# Variants of an antibody Fv against a bacterial mannose-6-phosphate isomerase

The target is a bacterial mannose-6-phosphate isomerase of the cupin superfamily.

Target sequence (residues cited without a prefix): MKTTKTLFLLFTVIAIGFSACAQEDKRPLMGNSYGIINIEEYVTLLPKSHNGIIKDIRLLDREHAGVRIFRLYDEVPMHYHAKSDAYLYILNGKAEFYVADKGPVVAGRGDLLFWGKGTAHGNGKILEGPLDVLVFDAIARDPSDVIWVDPATQKKFLGN

Starting Fv (heavy chain H: and light chain L:, each numbered sequentially): VH: QVQLQQWGAGLLKPSETLSLTCAVYGGSLRKYLWSWIRQPPGKGLEWIGEINTKGVTLYNPSLKSRVTMSVDTSKNQFSLKVSSVTAADTAVYFCARVVMEHGYALVWGKGTTVTVSS VL: QSVLTQPPSASGTPGQRVSISCSGSSSNIENNSVWWYQQLPGTAPKLLIFDDDERPSGVPDRFSGSKSGTSASLAISGLRSEDEADYYCAAEQFFTFTGVFGTGTKVTVL

Predicted complex (target, then binder):
């Protein structure tokens, strides 16, 4: 007496799909006059080391305001801007700052510095790196709008 | 592998507007800068400007008054216009992808020859 | 805007070392990174050196970059006939962040 069991082995392959693909970009709201920008995504593009003083990434330019981030690698001499106010929110790090005739003052993560057009400012030592700053300029900063306070510095950087 | 394909009108008369387009294949426009560089016949390279995906531009100061760049993210393209052309604008025009963290152009288009009649 | 100055030409025989200078200023070379591009006849430029002395993948180690003060240099050791090309230094202007190229050097292999 033998029960003949014909075994129909149905192997159901559960396709583990491509659900391992991460969710797409988190910035679904973007138009000509509105949107969302993830600042930390751009901070990751600032190089760990740089053979210059500053690395700047411009994010937005609008008629009345601009948005940028930067990392400092060295001290910035005293200068001012003729056309733009600036508002600096420190994202990471700690450094010495000079504003008008004051300084050094130490500012770090969470501090907001600001100065109006014509106000001299500069940076001293970077005390804790990396020094990353989110900047709002009003108006959007013309990159050539830099006046060095010391005439020797002006001559050095302008090649005169 | 990212590739750039560029096109536009190759023969212009003085005072016309030069218009070139660069299409990006195999990659996104995001997190890069997109640049135009030109080379007059027998001369060196001249940087024209750069643009990001938000339309933020930076131009060569000597050309700034005549140059407009734009980006079309829906088509994965960016464009150059140079107004009021003269014979001095005769050149090969290259588009390029600029690596944002280092600032160098690694991927280049093959170039478009633009001739402005004298 | 400043321009970076290079000798218009350089030459050597196969196997020699050729060096190309690039003179700039405190507003570019001294305070920013320097790049070098090779342009073979009829082609787009190709990156040879970035960040003063770094080579991208696929660039032979006989190409080397260096910088001192406001000057940079590209050296080609073991010169080969395929190195006959135009060579351009490039840099970013400090604080304006605008790009600038050198005047270019035509390397001839004799």

All structures and binding outcomes here are computed predictions, not measurements.

## 1. Position H:56

The edit is H:valine 56 to tryptophan, in CDR-H2, where the valine rests against Arg58, Leu60 and Asp61. Predicted binding deteriorates sharply, and the starting design remains the current lead.

The complex cannot be modelled reliably, so there are no new contacts to inspect. Most likely the indole is too bulky to sit so close to this target strand.

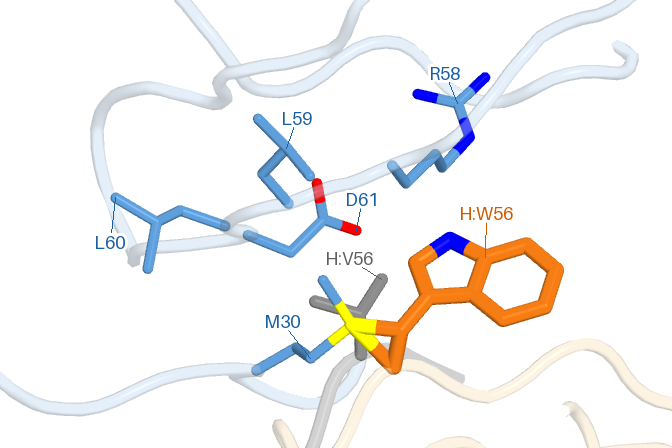
H:valine 56 to tryptophan near Arg58, Leu60 and Asp61, with the old side chain gray, the new one orange and target residues blue. These views use one predicted model apiece and draw its polar contacts as dashes; the text goes by what most predictions agree on, which may be fewer bonds.

## 2. Position H:52

This candidate changes H:asparagine 52 to serine, replacing a CDR-H2 amide that hydrogen-bonds to the backbone of Arg58. The edit is predicted to be roughly neutral for binding and is not kept.

Serine makes no persistent contact, probably because it is too short. That hydrogen bond seems to contribute little here.

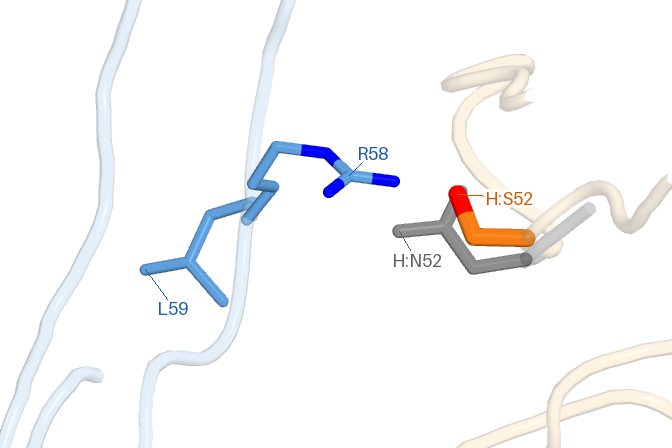
H:asparagine 52 to serine, beside Arg58 and Leu59.

## 3. Position H:101

In CDR-H3, the edit is H:glutamate 101 to leucine. The glutamate lies against Leu45 and Pro47. With leucine, the complex is expected to be far less stable, so the current lead stands.

No trustworthy binding geometry emerges. Although the neighbours are hydrophobic, the position may need a side chain that offers them its methylenes while keeping a polar tip in water.

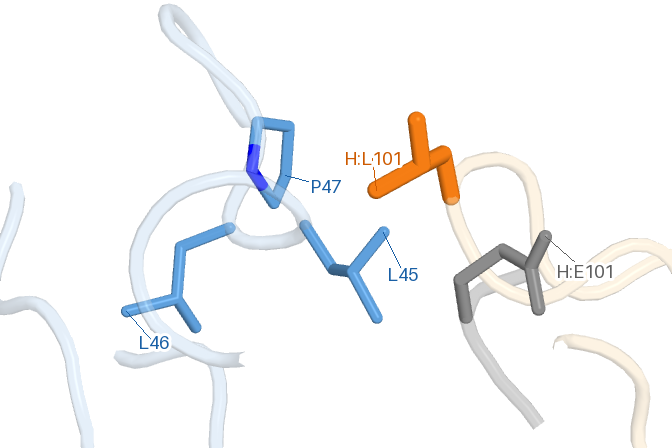
H:glutamate 101 to leucine, beside Leu45, Leu46 and Pro47.

## 4. Position L:31

Here the edit is L:asparagine 31 to glutamate, at a CDR-L1 position touching Ile53. Predicted binding remains comparable, and the asparagine stays.

Glutamate keeps Ile53 and also reaches Phe157. Any extra packing may be offset by the cost of holding a carboxylate beside nonpolar groups.

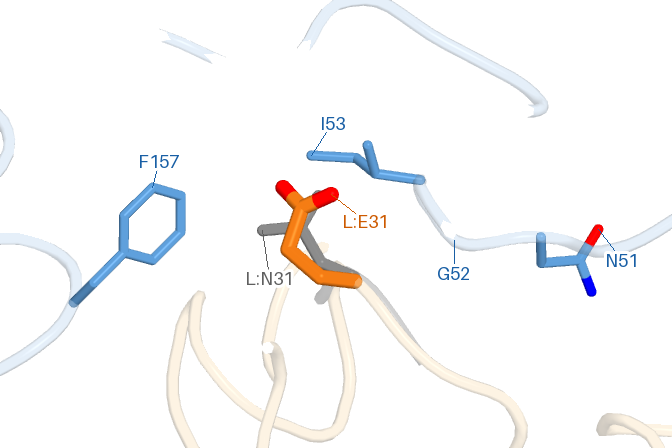
L:asparagine 31 to glutamate, near Ile53 and Phe157.

## 5. Positions H:57, L:94 and L:97

This candidate combines H:threonine 57 to histidine, L:phenylalanine 94 to asparagine and L:phenylalanine 97 to tyrosine. The threonine has no regular target partner. In CDR-L3, L:Phe94 nestles among Ile53, Ile54, Trp148 and Phe157, while L:Phe97 meets Ile54 and Asp56. The set is computed to be strongly destabilizing for binding and is dropped.

The Fv cannot be placed with confidence. Removing the L:Phe94 ring from its hydrophobic cluster is a plausible cause, but the edits are not separated.

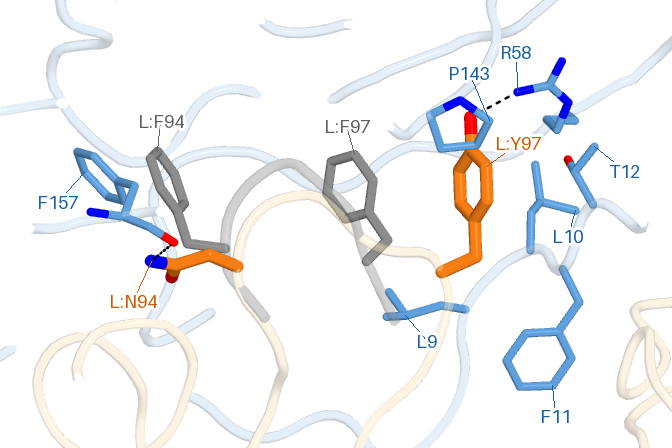
L:phenylalanine 97 to tyrosine and L:phenylalanine 94 to asparagine, with target residues including Arg58, Pro143 and Phe157.

## 6. Positions H:53 and L:52

The edits are H:threonine 53 to glutamate and L:aspartate 52 to leucine. The threonine, in CDR-H2, makes no lasting contact; the aspartate, in CDR-L2, touches and hydrogen-bonds to Asn51. With both, the complex is predicted to be much more stable, and this becomes the current lead.

H:Glu53 hydrogen-bonds to Tyr42, whereas L:Leu52 only grazes Asn51. Elsewhere, H:Lys31 settles against Tyr42, the H:Met100 backbone bonds to Lys55, and L:Asn32 pairs backbone to backbone with Asn51. A carboxylate suits the tyrosine hydroxyl, which may explain the gain, though credit belongs to the pair.

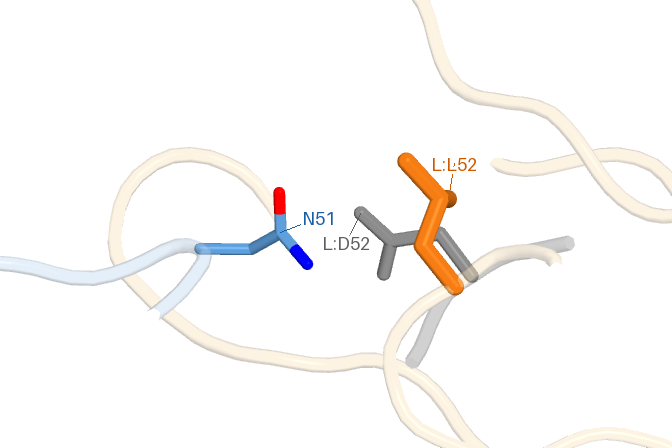
L:aspartate 52 to leucine, beside Asn51.

## 7. Positions H:28, H:53 and L:32

Next come H:serine 28 to aspartate, H:glutamate 53 to glutamine and L:asparagine 32 to lysine. The CDR-H1 serine has no consistent partner, H:Glu53 bonds to Tyr42, and L:Asn32 bonds to His50 and the Asn51 backbone. Modelled binding deteriorates severely, and none is kept.

The resulting geometry is too uncertain to read. Lysine may fit poorly against the His50 loop, or glutamine may hold Tyr42 less well; the aspartate cannot be excluded either.

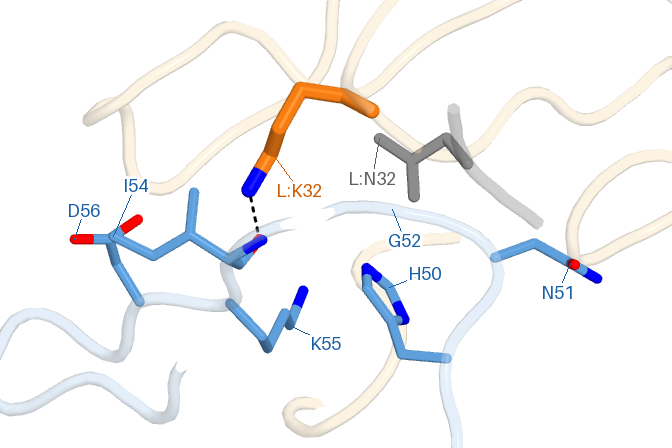
L:asparagine 32 to lysine, near His50, Asn51 and Lys55.

## 8. Position H:54

The edit is H:lysine 54 to phenylalanine, in CDR-H2. The lysine runs along Met30 and Ile37 and hydrogen-bonds to Tyr42. The prediction is that this stabilizes binding, making it the current lead.

The ring contacts Met30, Ile37, Tyr42, Leu59 and Leu60, apparently filling a hydrophobic pocket that lysine only partly occupies. H:Arg30 also gains Pro28 and a bond to the Lys26 backbone, and H:Met100 meets Ile57.

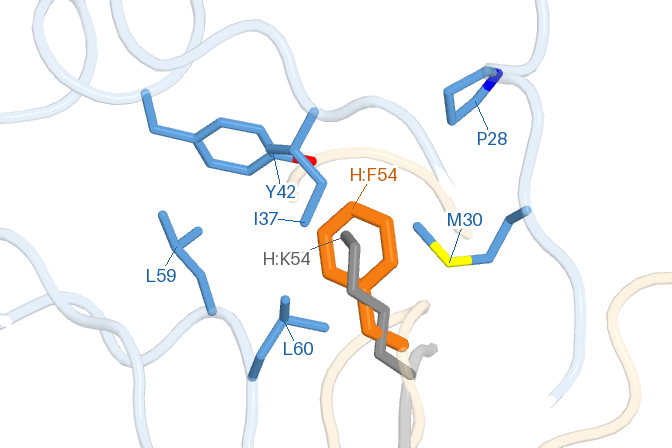
H:lysine 54 to phenylalanine, among Met30, Ile37, Tyr42, Leu59 and Leu60.

## 9. Positions L:30 and L:97

This candidate pairs L:glutamate 30 to tyrosine with L:phenylalanine 97 to histidine. The glutamate skims Lys156, and the phenylalanine leans on Ile54 and Asp56. The complex is expected to be about as stable as before, and the current lead is unchanged.

L:Tyr30 likewise skims Lys156, and L:His97 just brushes Asp56. L:Asn31 gains Phe157, while contacts from H:Leu58 to Pro143, L:Ser27 to Phe157 and L:Asn32 to His50 disappear. Neither original side chain appears essential.

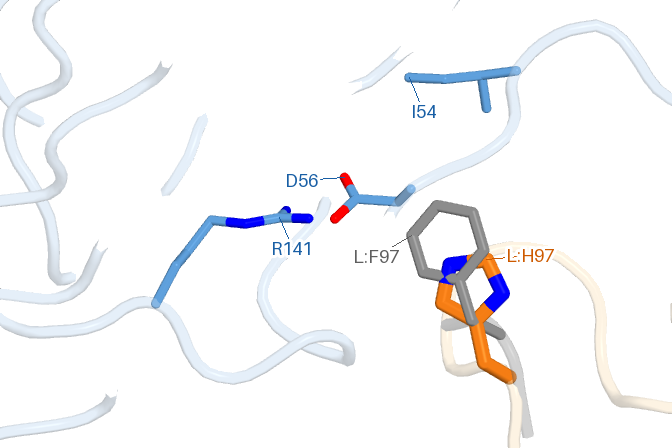
L:phenylalanine 97 to histidine, near Ile54, Asp56 and Arg141.

## 10. Positions H:53, L:31 and L:94

The edits are H:glutamate 53 to isoleucine, L:asparagine 31 to isoleucine and L:phenylalanine 94 to tryptophan. The old residues engage Tyr42, Ile53 and the cluster around Trp148, respectively. Predicted binding deteriorates, and the set is discarded.

H:Ile53 trades the Tyr42 hydrogen bond for contact with Leu29, L:Ile31 shifts to Phe157, and L:Trp94 keeps the phenylalanine's partners. Polar contacts rearrange elsewhere, notably around Lys55. The lost Tyr42 bond or crowding by the indole could be responsible.

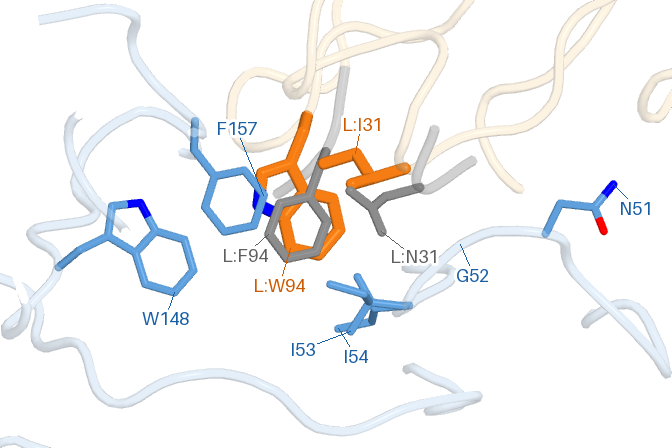
L:phenylalanine 94 to tryptophan and L:asparagine 31 to isoleucine, near Ile53, Ile54, Trp148 and Phe157.

## 11. Position H:54

This edit, H:phenylalanine 54 to isoleucine, replaces the ring lying among Met30, Ile37, Tyr42, Leu59 and Leu60. It is computed to destabilize binding, so phenylalanine stays.

Isoleucine reaches only Met30 and Ile37. Hydrophobicity alone seems insufficient: spanning this pocket probably takes the length and flat face of a ring.

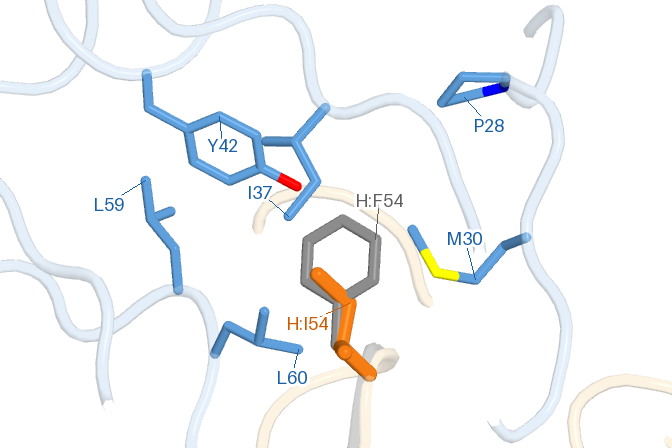
H:phenylalanine 54 to isoleucine, with Met30, Ile37, Tyr42, Leu59 and Leu60.

## 12. Positions H:101, L:33 and L:52

Here H:glutamate 101 to arginine accompanies L:serine 33 to aspartate and L:leucine 52 to aspartate. Beforehand, the glutamate touches Leu45, the serine bonds to His50, and the leucine grazes Asn51. The complex is predicted to be about equally stable, and the edits are not carried forward.

H:Arg101 lies along Leu45 and Pro47 and bonds to the Thr44 backbone, consistent with a long side chain of either charge suiting this position. Both aspartates bond to Asn51, and L:Asp33 also to His50. These gains may be cancelled by hydrogen bonds lost at H:Arg30, H:Met100 and L:Asn32.

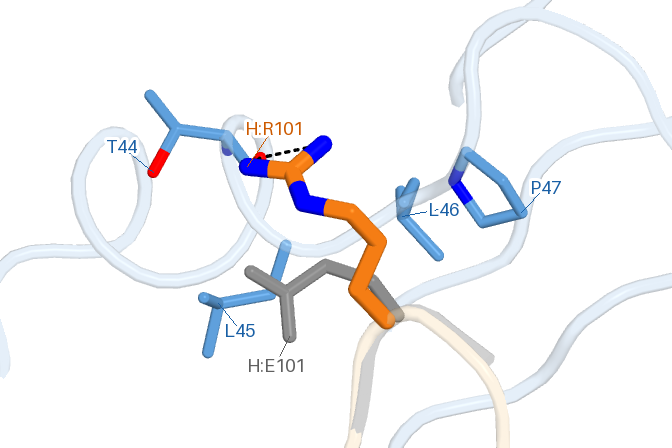
H:glutamate 101 to arginine, beside Thr44, Leu45 and Pro47.

## 13. Positions H:56, H:106 and L:33

This candidate carries H:valine 56 to alanine, H:leucine 106 to aspartate and L:serine 33 to glutamine. The valine touches Arg58, Leu60 and Asp61, the CDR-H3 leucine has no stable target contact, and the serine bonds to His50. Predicted binding improves, and all three enter the current lead.

H:Ala56 keeps Arg58 and Leu60, H:Asp106 still has no target partner, and L:Gln33 lies against His50 while bonding to the Asn51 backbone. H:Arg30 loses Lys26, H:Met100 loses Ile57, and L:Asn32 loses His50. An easier fit at H:56 or glutamine's longer reach may help, but the contacts do not settle it.

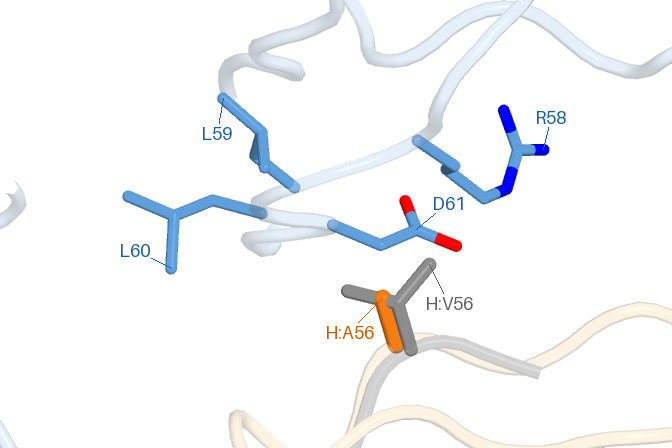
H:valine 56 to alanine, beside Arg58, Leu60 and Asp61.

## 14. Positions H:58 and L:95

The edits are H:leucine 58 to tryptophan and L:phenylalanine 95 to threonine. The leucine touches Pro143. L:Phe95 sits among Ile54, Val76, His79, Val146 and Trp148, its backbone bonded to Arg141. The pair is predicted to destabilize binding and is set aside.

H:Trp58 contacts Arg58 instead. L:Thr95 gives up the ring's partners for Leu158 and a backbone bond with Ser144. Emptying that largely hydrophobic pocket is the likelier cost, although the tryptophan may contribute.

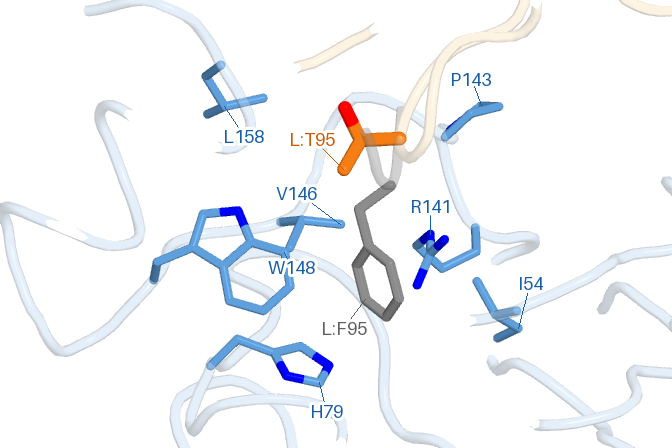
L:phenylalanine 95 to threonine, with Ile54, His79, Val146, Trp148 and Leu158.

## 15. Positions H:30 and L:97

This candidate joins H:arginine 30 to methionine with L:phenylalanine 97 to asparagine. The CDR-H1 arginine touches Pro28 and forms a salt bridge with Glu41; the phenylalanine meets Ile54 and Asp56. The complex is expected to be about as stable as before, so the current lead holds.

Methionine keeps Pro28 without the salt bridge, and asparagine scarcely reaches Asp56. The lost interactions may be minor, or balanced as H:Glu53 rests against Tyr42 and L:Asn32 regains His50.

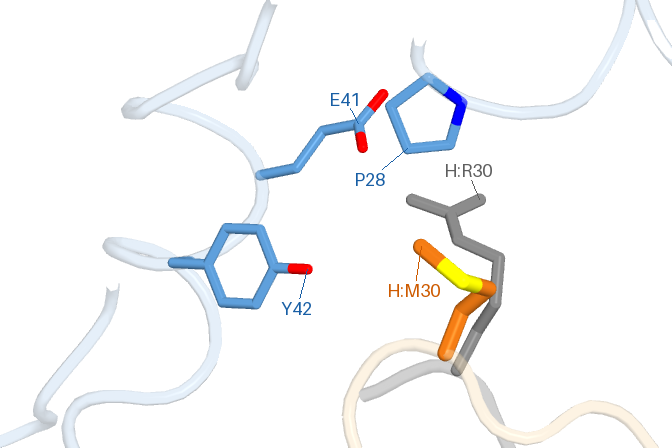
H:arginine 30 to methionine, near Pro28, Glu41 and Tyr42.

## 16. Positions H:56 and L:27

The edits are H:alanine 56 to leucine and L:serine 27 to leucine. The alanine touches Arg58 and Leu60, and the CDR-L1 serine touches Phe157. Computed binding deteriorates, and neither is kept.

H:Leu56 adds Leu59 and Asp61, while L:Leu27 only brushes Lys156 and Phe157. Bonds to Lys55 rearrange, L:Thr96 loses Pro143, and L:Phe97 loses Ile54. Bulk at H:56 may nudge the Fv out of position, in keeping with the tryptophan result, but L:Leu27 could share the blame.

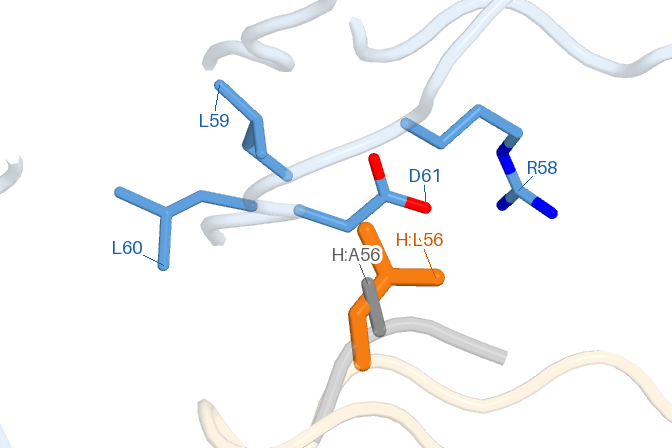
H:alanine 56 to leucine, beside Arg58, Leu59, Leu60 and Asp61.

## The best design and what the target favors

Candidate 13 ranks highest, with predicted binding far better than the start. It carries H:Glu53, H:Phe54, H:Ala56, H:Asp106, L:Gln33 and L:Leu52.

Its sequence: VH: QVQLQQWGAGLLKPSETLSLTCAVYGGSLRKYLWSWIRQPPGKGLEWIGEINEFGATLYNPSLKSRVTMSVDTSKNQFSLKVSSVTAADTAVYFCARVVMEHGYADVWGKGTTVTVSS VL: QSVLTQPPSASGTPGQRVSISCSGSSSNIENNQVWWYQQLPGTAPKLLIFDLDERPSGVPDRFSGSKSGTSASLAISGLRSEDEADYYCAAEQFFTFTGVFGTGTKVTVL

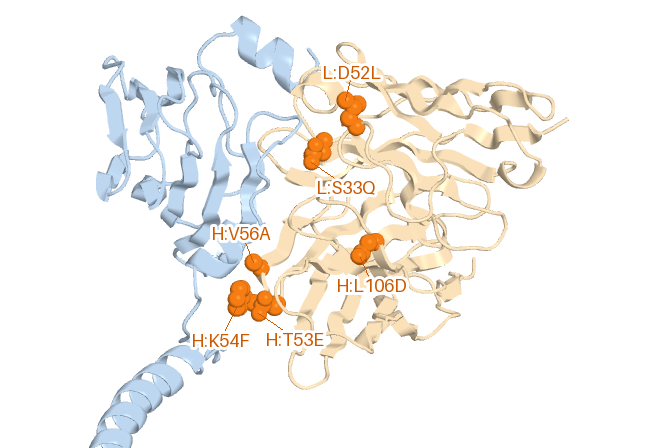
The whole final complex, with the target pale blue, the binder pale orange and side chains that differ from the start as orange spheres.

The predictions favor aromatic anchors in two hydrophobic regions. H:Phe54, the best isolated case, spans the pocket from Met30 to Leu60. L:Phe94 and L:Phe95 occupy the surface around Ile54 and Trp148, though the evidence for them comes from combined edits.

Around these anchors, the favored designs place a hydrogen-bond acceptor at H:53 for Tyr42, polar residues at L:32 and L:33 against His50 and Asn51, a small side chain at H:56, and a long, charged one at H:101. H:30, H:52, L:31 and L:97 appear more tolerant.

The predictions argue against bulk at H:56, leucine at H:101, and trading the anchoring rings for smaller side chains. Extra contacts alone do not reliably improve predicted binding; the side chain's size and polarity need to suit the site.